Scientist: The target is the bacterial CRISPR-associated endoribonuclease Cas2: MYIIAVYDINTETREGRRALNKIFKLMKKYLIHIQKSVFEGELTKAQFQKMKLEVMQIIDPDCDSVIYFSSRDSRWLDKEVHGLGKDTTDNFI

The starting minibinder is: MSEAEKEMLKLMKELRAMVKSGNADKDDIQDILIKILIIIRNDKKLIKEFRKFLEEIIKELEKDDSPWAKSVKRKFDTALRIAKKLMQ

Backbone model:
């Protein structure tokens, strides 16, 4: 399955700034960084569930948010990335 | 016109037809929304165009009280939130 993940972490506190650093590192473990707080990538259902549980251990649900937007079919992505990435250095990879 | 722009316009036309039908598969709609976001993610001009399209469709869906339209509107709302983040 293919996923876009977006998070907003409250950094007004020291704990929030620590959580921001932790969530960034966690997202890089599973997904590819696009920009800011936006990540993308292909995961199995099991990997996606594991990542979501780990995210919940880091965020404060009272002031933080994470949005997941998932697709059932990732085969179209492989065709698009090959065509776009041939002639340019790009953040797709 | 870039290949990314050509593909975005084609998919936007497809989304408009699906919304007009009033009964398209909601998961198919979500798959297309994600595909567009990935194609355009590095092109702020295209993201701006897609935001305008999303806002237009959301406004049309707000006129329809059906459970289908409410469900589809939530998917368009999510795509709009992601597009706004990509502009920051």
């Amino acid at each position: 399955m293919y996923i876009i993940a977006v998070y907003d972490i409250n950094t007004e506190t020291r704990e929030g700034r620590r959580a921001l650093n932790k969530i960034f590192k966690l997202m890089k473990k599973y997904l590819i960084h696009i920009q800011k707080s936006v990540f993308e990538g292909e995961l199995t259902k099991a990997q996606f569930q594991k990542m979501k549980l780990e995210v919940m251990q880091i965020i404060d649900p009272d002031c933080d948010s994470v949005i997941y937007f998932s697709s059932r079919d990732s085969r179209w992505l492989d065709k698009e990335v090959h065509g776009l990435g041939k002639d340019t250095t790009d953040n797709f990879i | 016109m870039s290949e990314a722009e050509k593909e975005m316009l084609k998919l936007m036309k497809e989304l408009r037809a699906m919304v007009k039908s009033g009964n398209a598969d909601k998961d198919d709609i979500q798959d297309i929304l994600i595909k567009i976001l990935i194609i355009i993610r590095n092109d702020k001009k295209l993201i701006k165009e897609f935001r305008k399209f999303l806002e237009e469709i959301i406004k049309e869906l707000e006129k329809d009280d059906s459970p289908w339209a409410k469900s589809v509107k939530r998917k368009f709302d999510t795509a709009l939130r992601i597009a706004k983040k990509l502009m920051q």

Colleague: The structures and binding changes alike are computed predictions, not measurements.

Scientist: What are the binder replacements K35L and R41Y likely to do to binding?

Colleague: Likely diminish it, so the starting design remains the incumbent. Both remove positive charges from helix 2, but neither design docks convincingly, so contacts can't explain the loss.

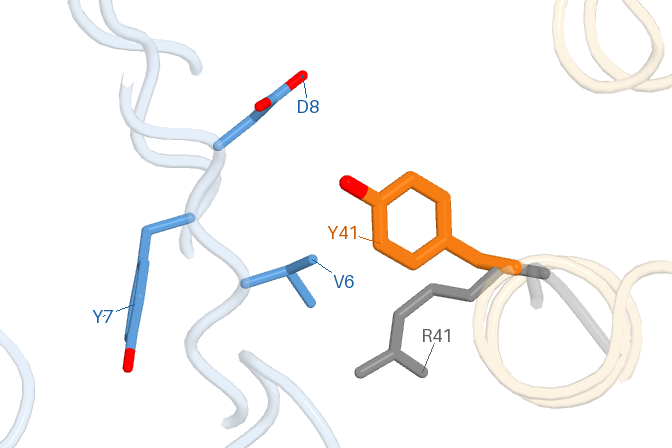
R41Y near target V6, Y7 and D8, with the old binder laid onto the new pose (old side chain gray, new orange, target blue). These views use one predicted model apiece and draw its polar contacts as dashes; the discussion ignores those that don't recur across predictions.

Scientist: Does R81H leave binding intact?

Colleague: Yes, predicted binding is essentially untouched. With histidine in helix 4 there is still no reliable pose to interpret, and the replacement isn't kept.

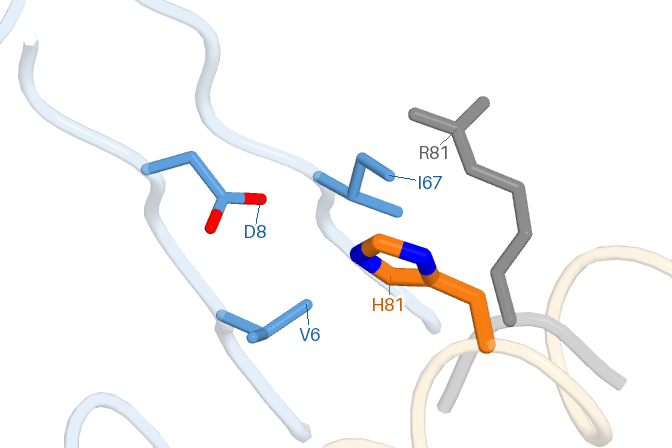
R81H near target V6, D8 and I67.

Scientist: Would I regret ordering I34V, K35R and I39T together?

Colleague: No, predicted binding improves, and this candidate becomes the incumbent. Helix 2 now has a defined placement. Its V34 nestles against target I4, F69, S70 and S71, and its R35 lies against target W76, while T39 makes no lasting contact. Valine plausibly suits that partly hydrophobic patch, but no replacement can take individual credit.

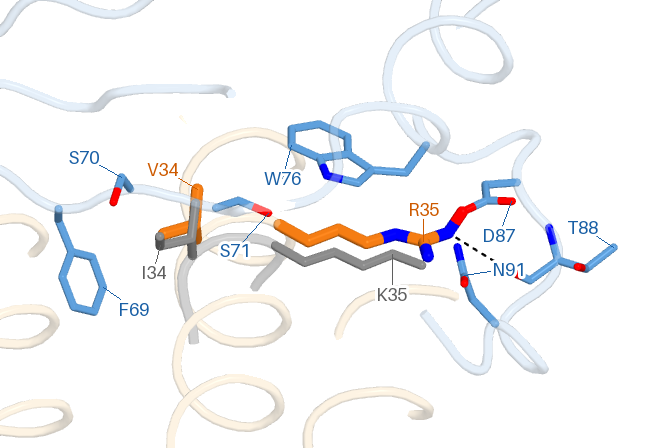
I34V and K35R with target F69, S70, S71 and W76.

Scientist: What is the expected outcome of E3K with V34N?

Colleague: Probably greatly diminished binding, so both are dropped. Binder E3, in helix 1, had no persistent contact, whereas V34 sat against target I4 and F69. The pose becomes uncertain, perhaps because asparagine's polar amide is costly to bury there.

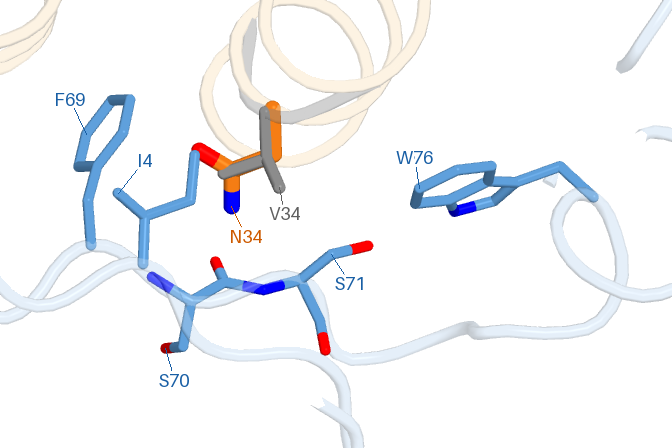
V34N laid onto the earlier pose, with target I4, F69, S70 and S71.

Scientist: Is the candidate with T78N and Q88M a stronger binder than the incumbent?

Colleague: No, it's predicted to be far weaker and is set aside. Binder T78, in helix 4, rested on target F69, while the binder's terminal Q88 only grazed target K36. No dependable pose remains. Losing threonine's methyl group beside the aromatic ring may matter, though the replacements aren't separated.

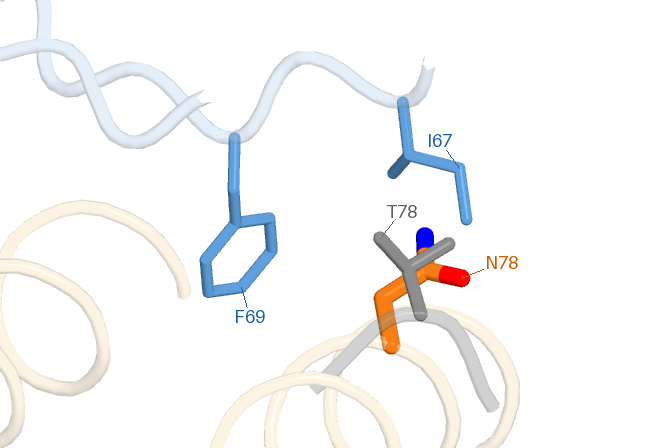
T78N with target I67 and F69.

Scientist: Would R41Y alone count as affinity-maturing?

Colleague: No, it sharply erodes modelled affinity, so arginine stays. From helix 2, R41 lay against target I34 and E40, forming a salt bridge with the latter. Tyrosine can't supply that positive charge, which may be why the candidate no longer docks reliably.

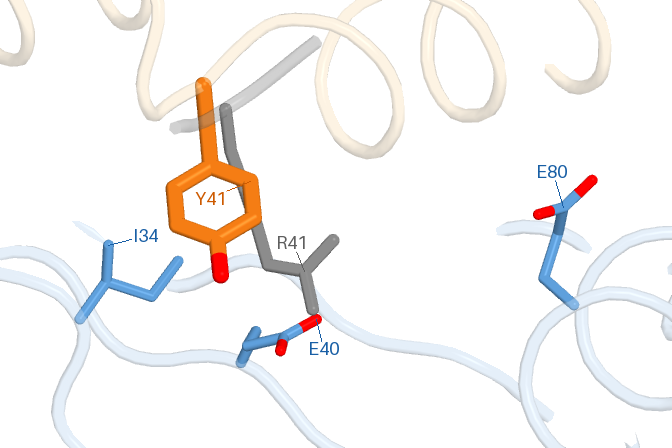
R41Y with target I34, E40 and E80.

Scientist: What's I38V likely to do to binding?

Colleague: Likely enhance it, and it's carried forward. This helix 2 isoleucine touched target Y2, I4 and E40. Valine keeps those partners and adds target W76 as the pose shifts. Being one carbon smaller may let it settle better against the target's strands.

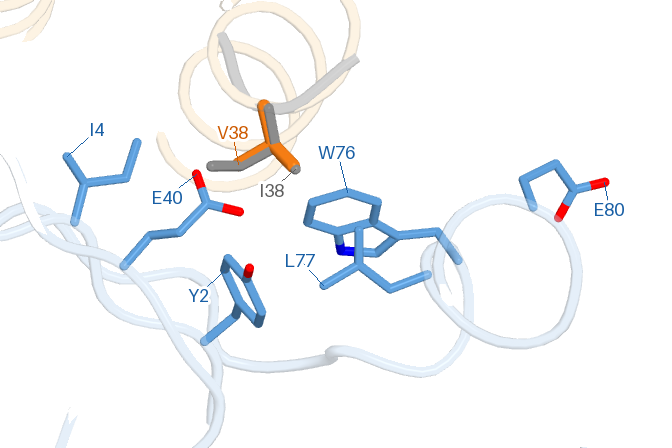
I38V with target Y2, I4, E40 and W76.

Scientist: Do K10R and I47V leave binding intact?

Colleague: Yes, and they're predicted to improve it, so both join the incumbent. These conservative replacements sit in helices 1 and 3. Neither position consistently touches the target before or after, so contacts don't explain the gain.

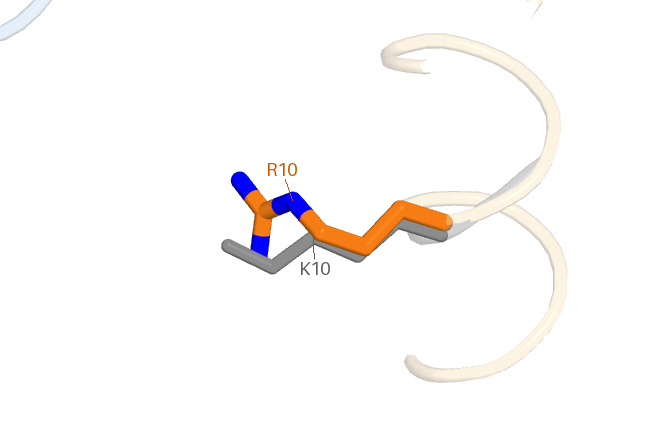
K10R, with no target residue close enough to draw.

Scientist: Is D27M with R81I something I'd regret ordering?

Colleague: Not really; expected binding is about the same, and the incumbent stays. In helix 2, D27 formed a salt bridge with target R72. Methionine loses that but still leans on the arginine and makes a backbone hydrogen bond to it. Binder position 81 meets target I67 with either side chain.

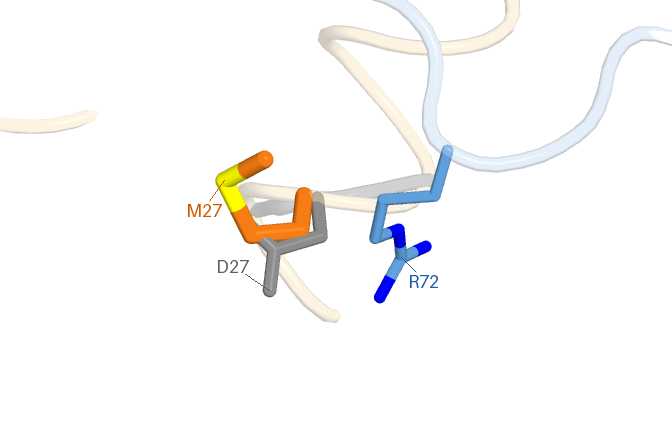
D27M with target R72.

Scientist: What binding outcome should I expect from R35E with I82V?

Colleague: Probably much poorer binding, so neither is kept. Binder position 35 still touches target W76 despite the charge reversal. In helix 4, I82 reached target I4, V6 and F69, but valine reaches only V6. Lost hydrophobic packing is a plausible cause, though the new charge could contribute.

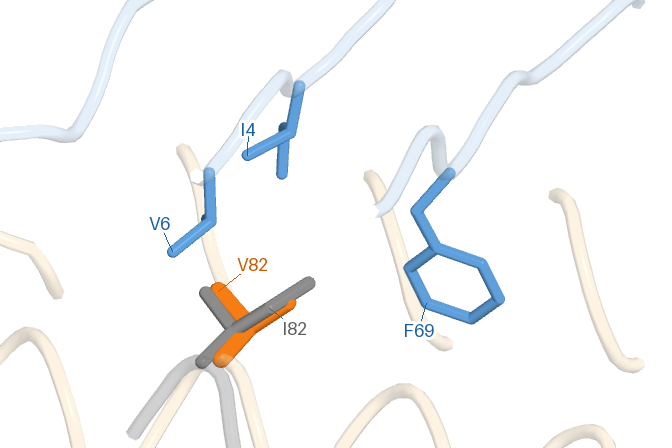
I82V with target I4, V6 and F69.

Scientist: Does the K75E candidate bind more strongly than the incumbent?

Colleague: No, it's computed to be far weaker, so lysine stays. Either side chain only brushes target F69 from helix 4. Elsewhere, binder D27 loses its salt bridge to target R72, but the D27M candidate tolerated that loss, so the contacts don't fully explain this one.

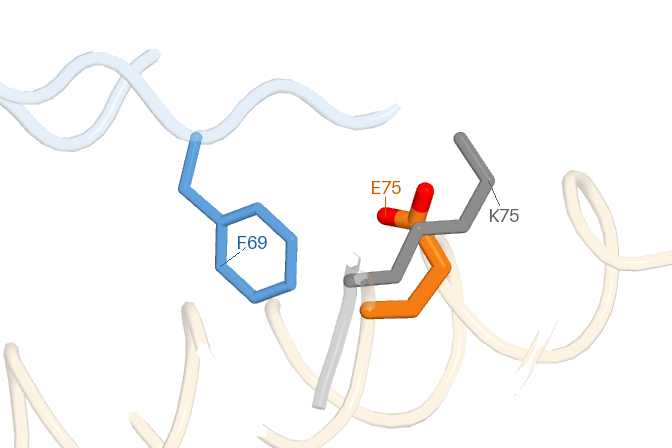
K75E with target F69.

Scientist: Would A17K be considered affinity-maturing?

Colleague: No, predicted affinity stays flat, and it isn't adopted. Neither alanine nor lysine steadily engages the target from this helix 1 position.

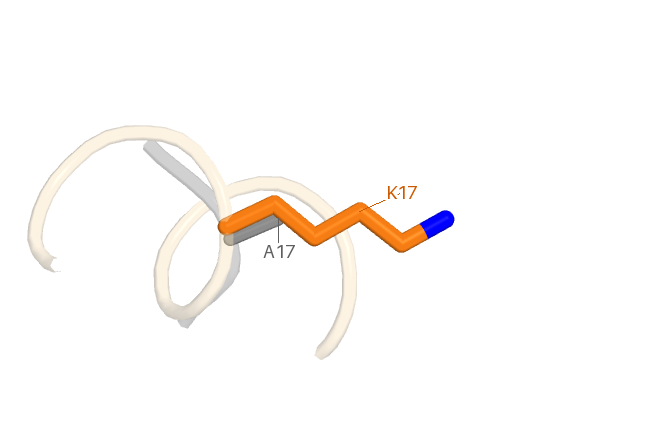
A17K, with no target residue within drawing range.

Scientist: What are D27M, I40V and K45R likely to do together?

Colleague: Likely nothing, so the incumbent stands. Methionine again trades the salt bridge with target R72 for a backbone hydrogen bond, which may compensate. Binder positions 40 and 45, in helices 2 and 3, have no regular target partner either way.

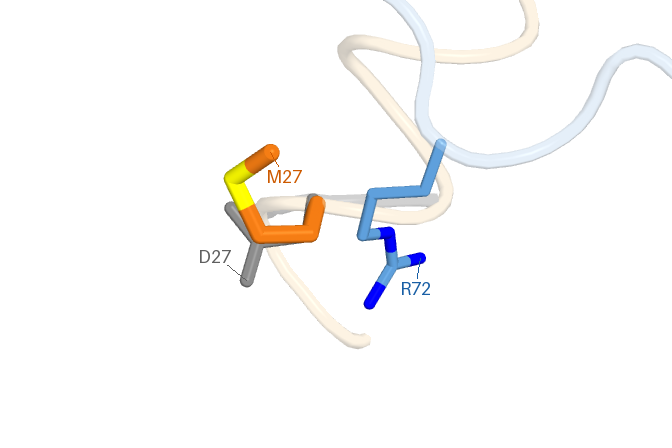
D27M beside target R72.

Scientist: Do the binder replacements S71E and R81I leave binding intact?

Colleague: Yes, modelled binding improves, and both helix 4 replacements are kept. Binder position 71 makes no sustained contact before or after. At 81, isoleucine takes over arginine's contact with target I67, arguably a better hydrophobic match. But R81I brought no gain alongside D27M, so it can't be credited alone.

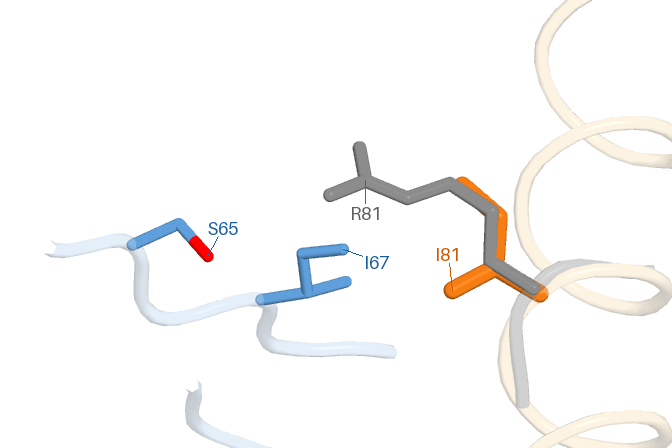
R81I with target S65 and I67.

Scientist: Would I regret ordering V34A with T78H?

Colleague: Probably; predicted binding gets much worse, and both are discarded. Alanine keeps valine's contact with target F69 but loses target I4, S70 and S71. Histidine keeps threonine's contact with F69 and adds target I67. An underfilled patch around binder position 34 could explain it, as could histidine's bulk.

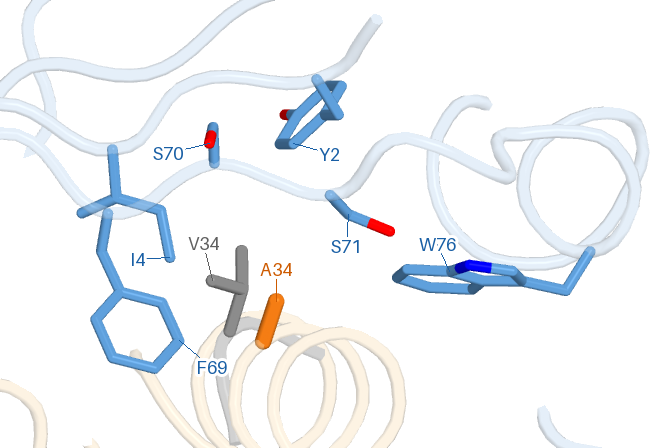
V34A with target I4, F69, S70 and S71.

Scientist: What is the expected outcome of D28Y with I82T?

Colleague: Probably a large loss of binding, so the incumbent holds. Binder D28, in helix 2, formed a salt bridge with target R72, and binder I82 covered target I4, V6 and F69. The candidate has no trustworthy pose. Removing the charge or putting a hydroxyl on that hydrophobic patch could each be responsible.

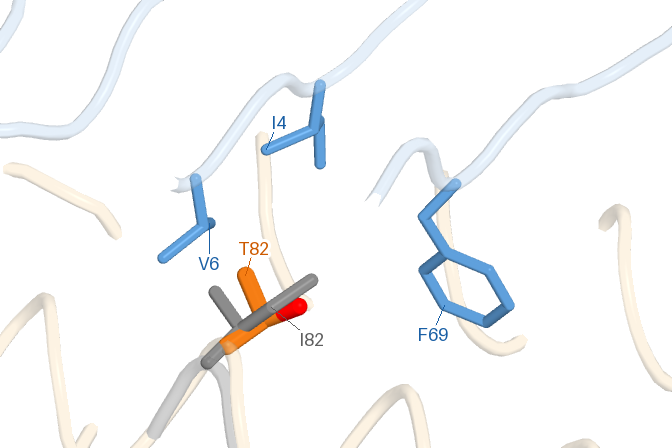
I82T with target I4, V6 and F69.

Scientist: Does A17K make a stronger binder out of the present incumbent?

Colleague: No, it's predicted to be equivalent, and alanine stays. The position still lacks a stable target contact with either residue.

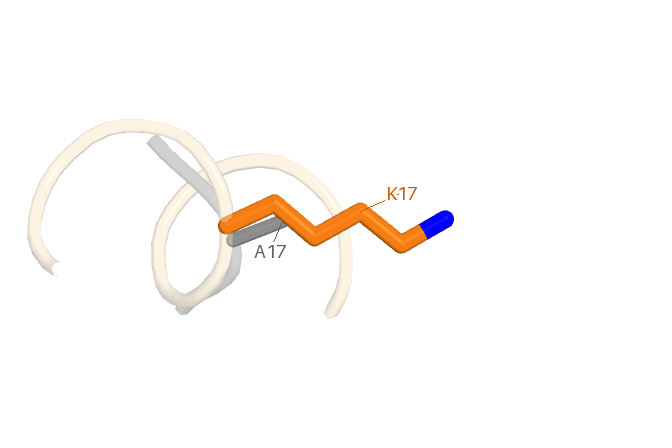
A17K, with no target residue near enough to show.

Scientist: Which design comes out best overall?

Colleague: The one carrying K10R, I34V, K35R, I38V, I39T, I47V, S71E and R81I. It has a confidently modelled interface and is predicted to bind far better than the start: MSEAEKEMLRLMKELRAMVKSGNADKDDIQDILVRILVTIRNDKKLVKEFRKFLEEIIKELEKDDSPWAKEVKRKFDTALIIAKKLMQ

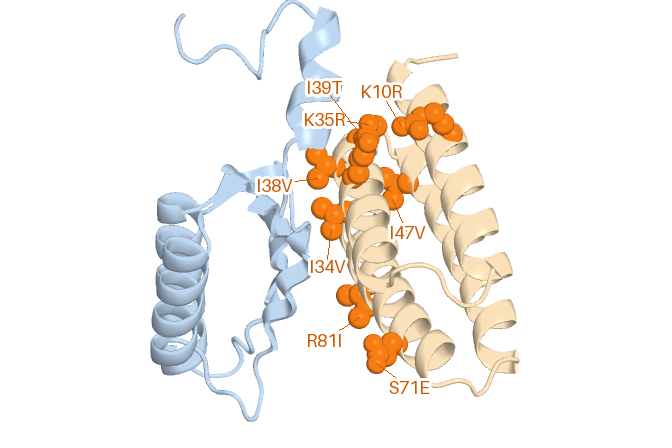
The final complex, with the target pale blue, the binder pale orange and side chains that differ from the start as orange spheres.

Scientist: What does this target want from a binder?

Colleague: The predictions favor a hydrophobic face on helices 2 and 4, laid across the target's strands. Binder L33, V34, L37, T78, A79 and I82 gather around target F69, while binder V38 meets target Y2, I4 and W76, and binder I81 meets target I67. Size seems to matter, with valine favored at 34 and 38 and isoleucine at 82.

Around that core, they favor complementary charges. Binder R41 pairs with target E40, binder K85 with target D8, and binder D27, D28 and D31 with target R72, although D27 appears replaceable.

They argue against R41Y and K75E, each damaging alone. With less certainty, because the replacements came in pairs, they also disfavor smaller or polar side chains at binder positions 34 and 82, asparagine or histidine at 78, glutamate at 35 and tyrosine at 28.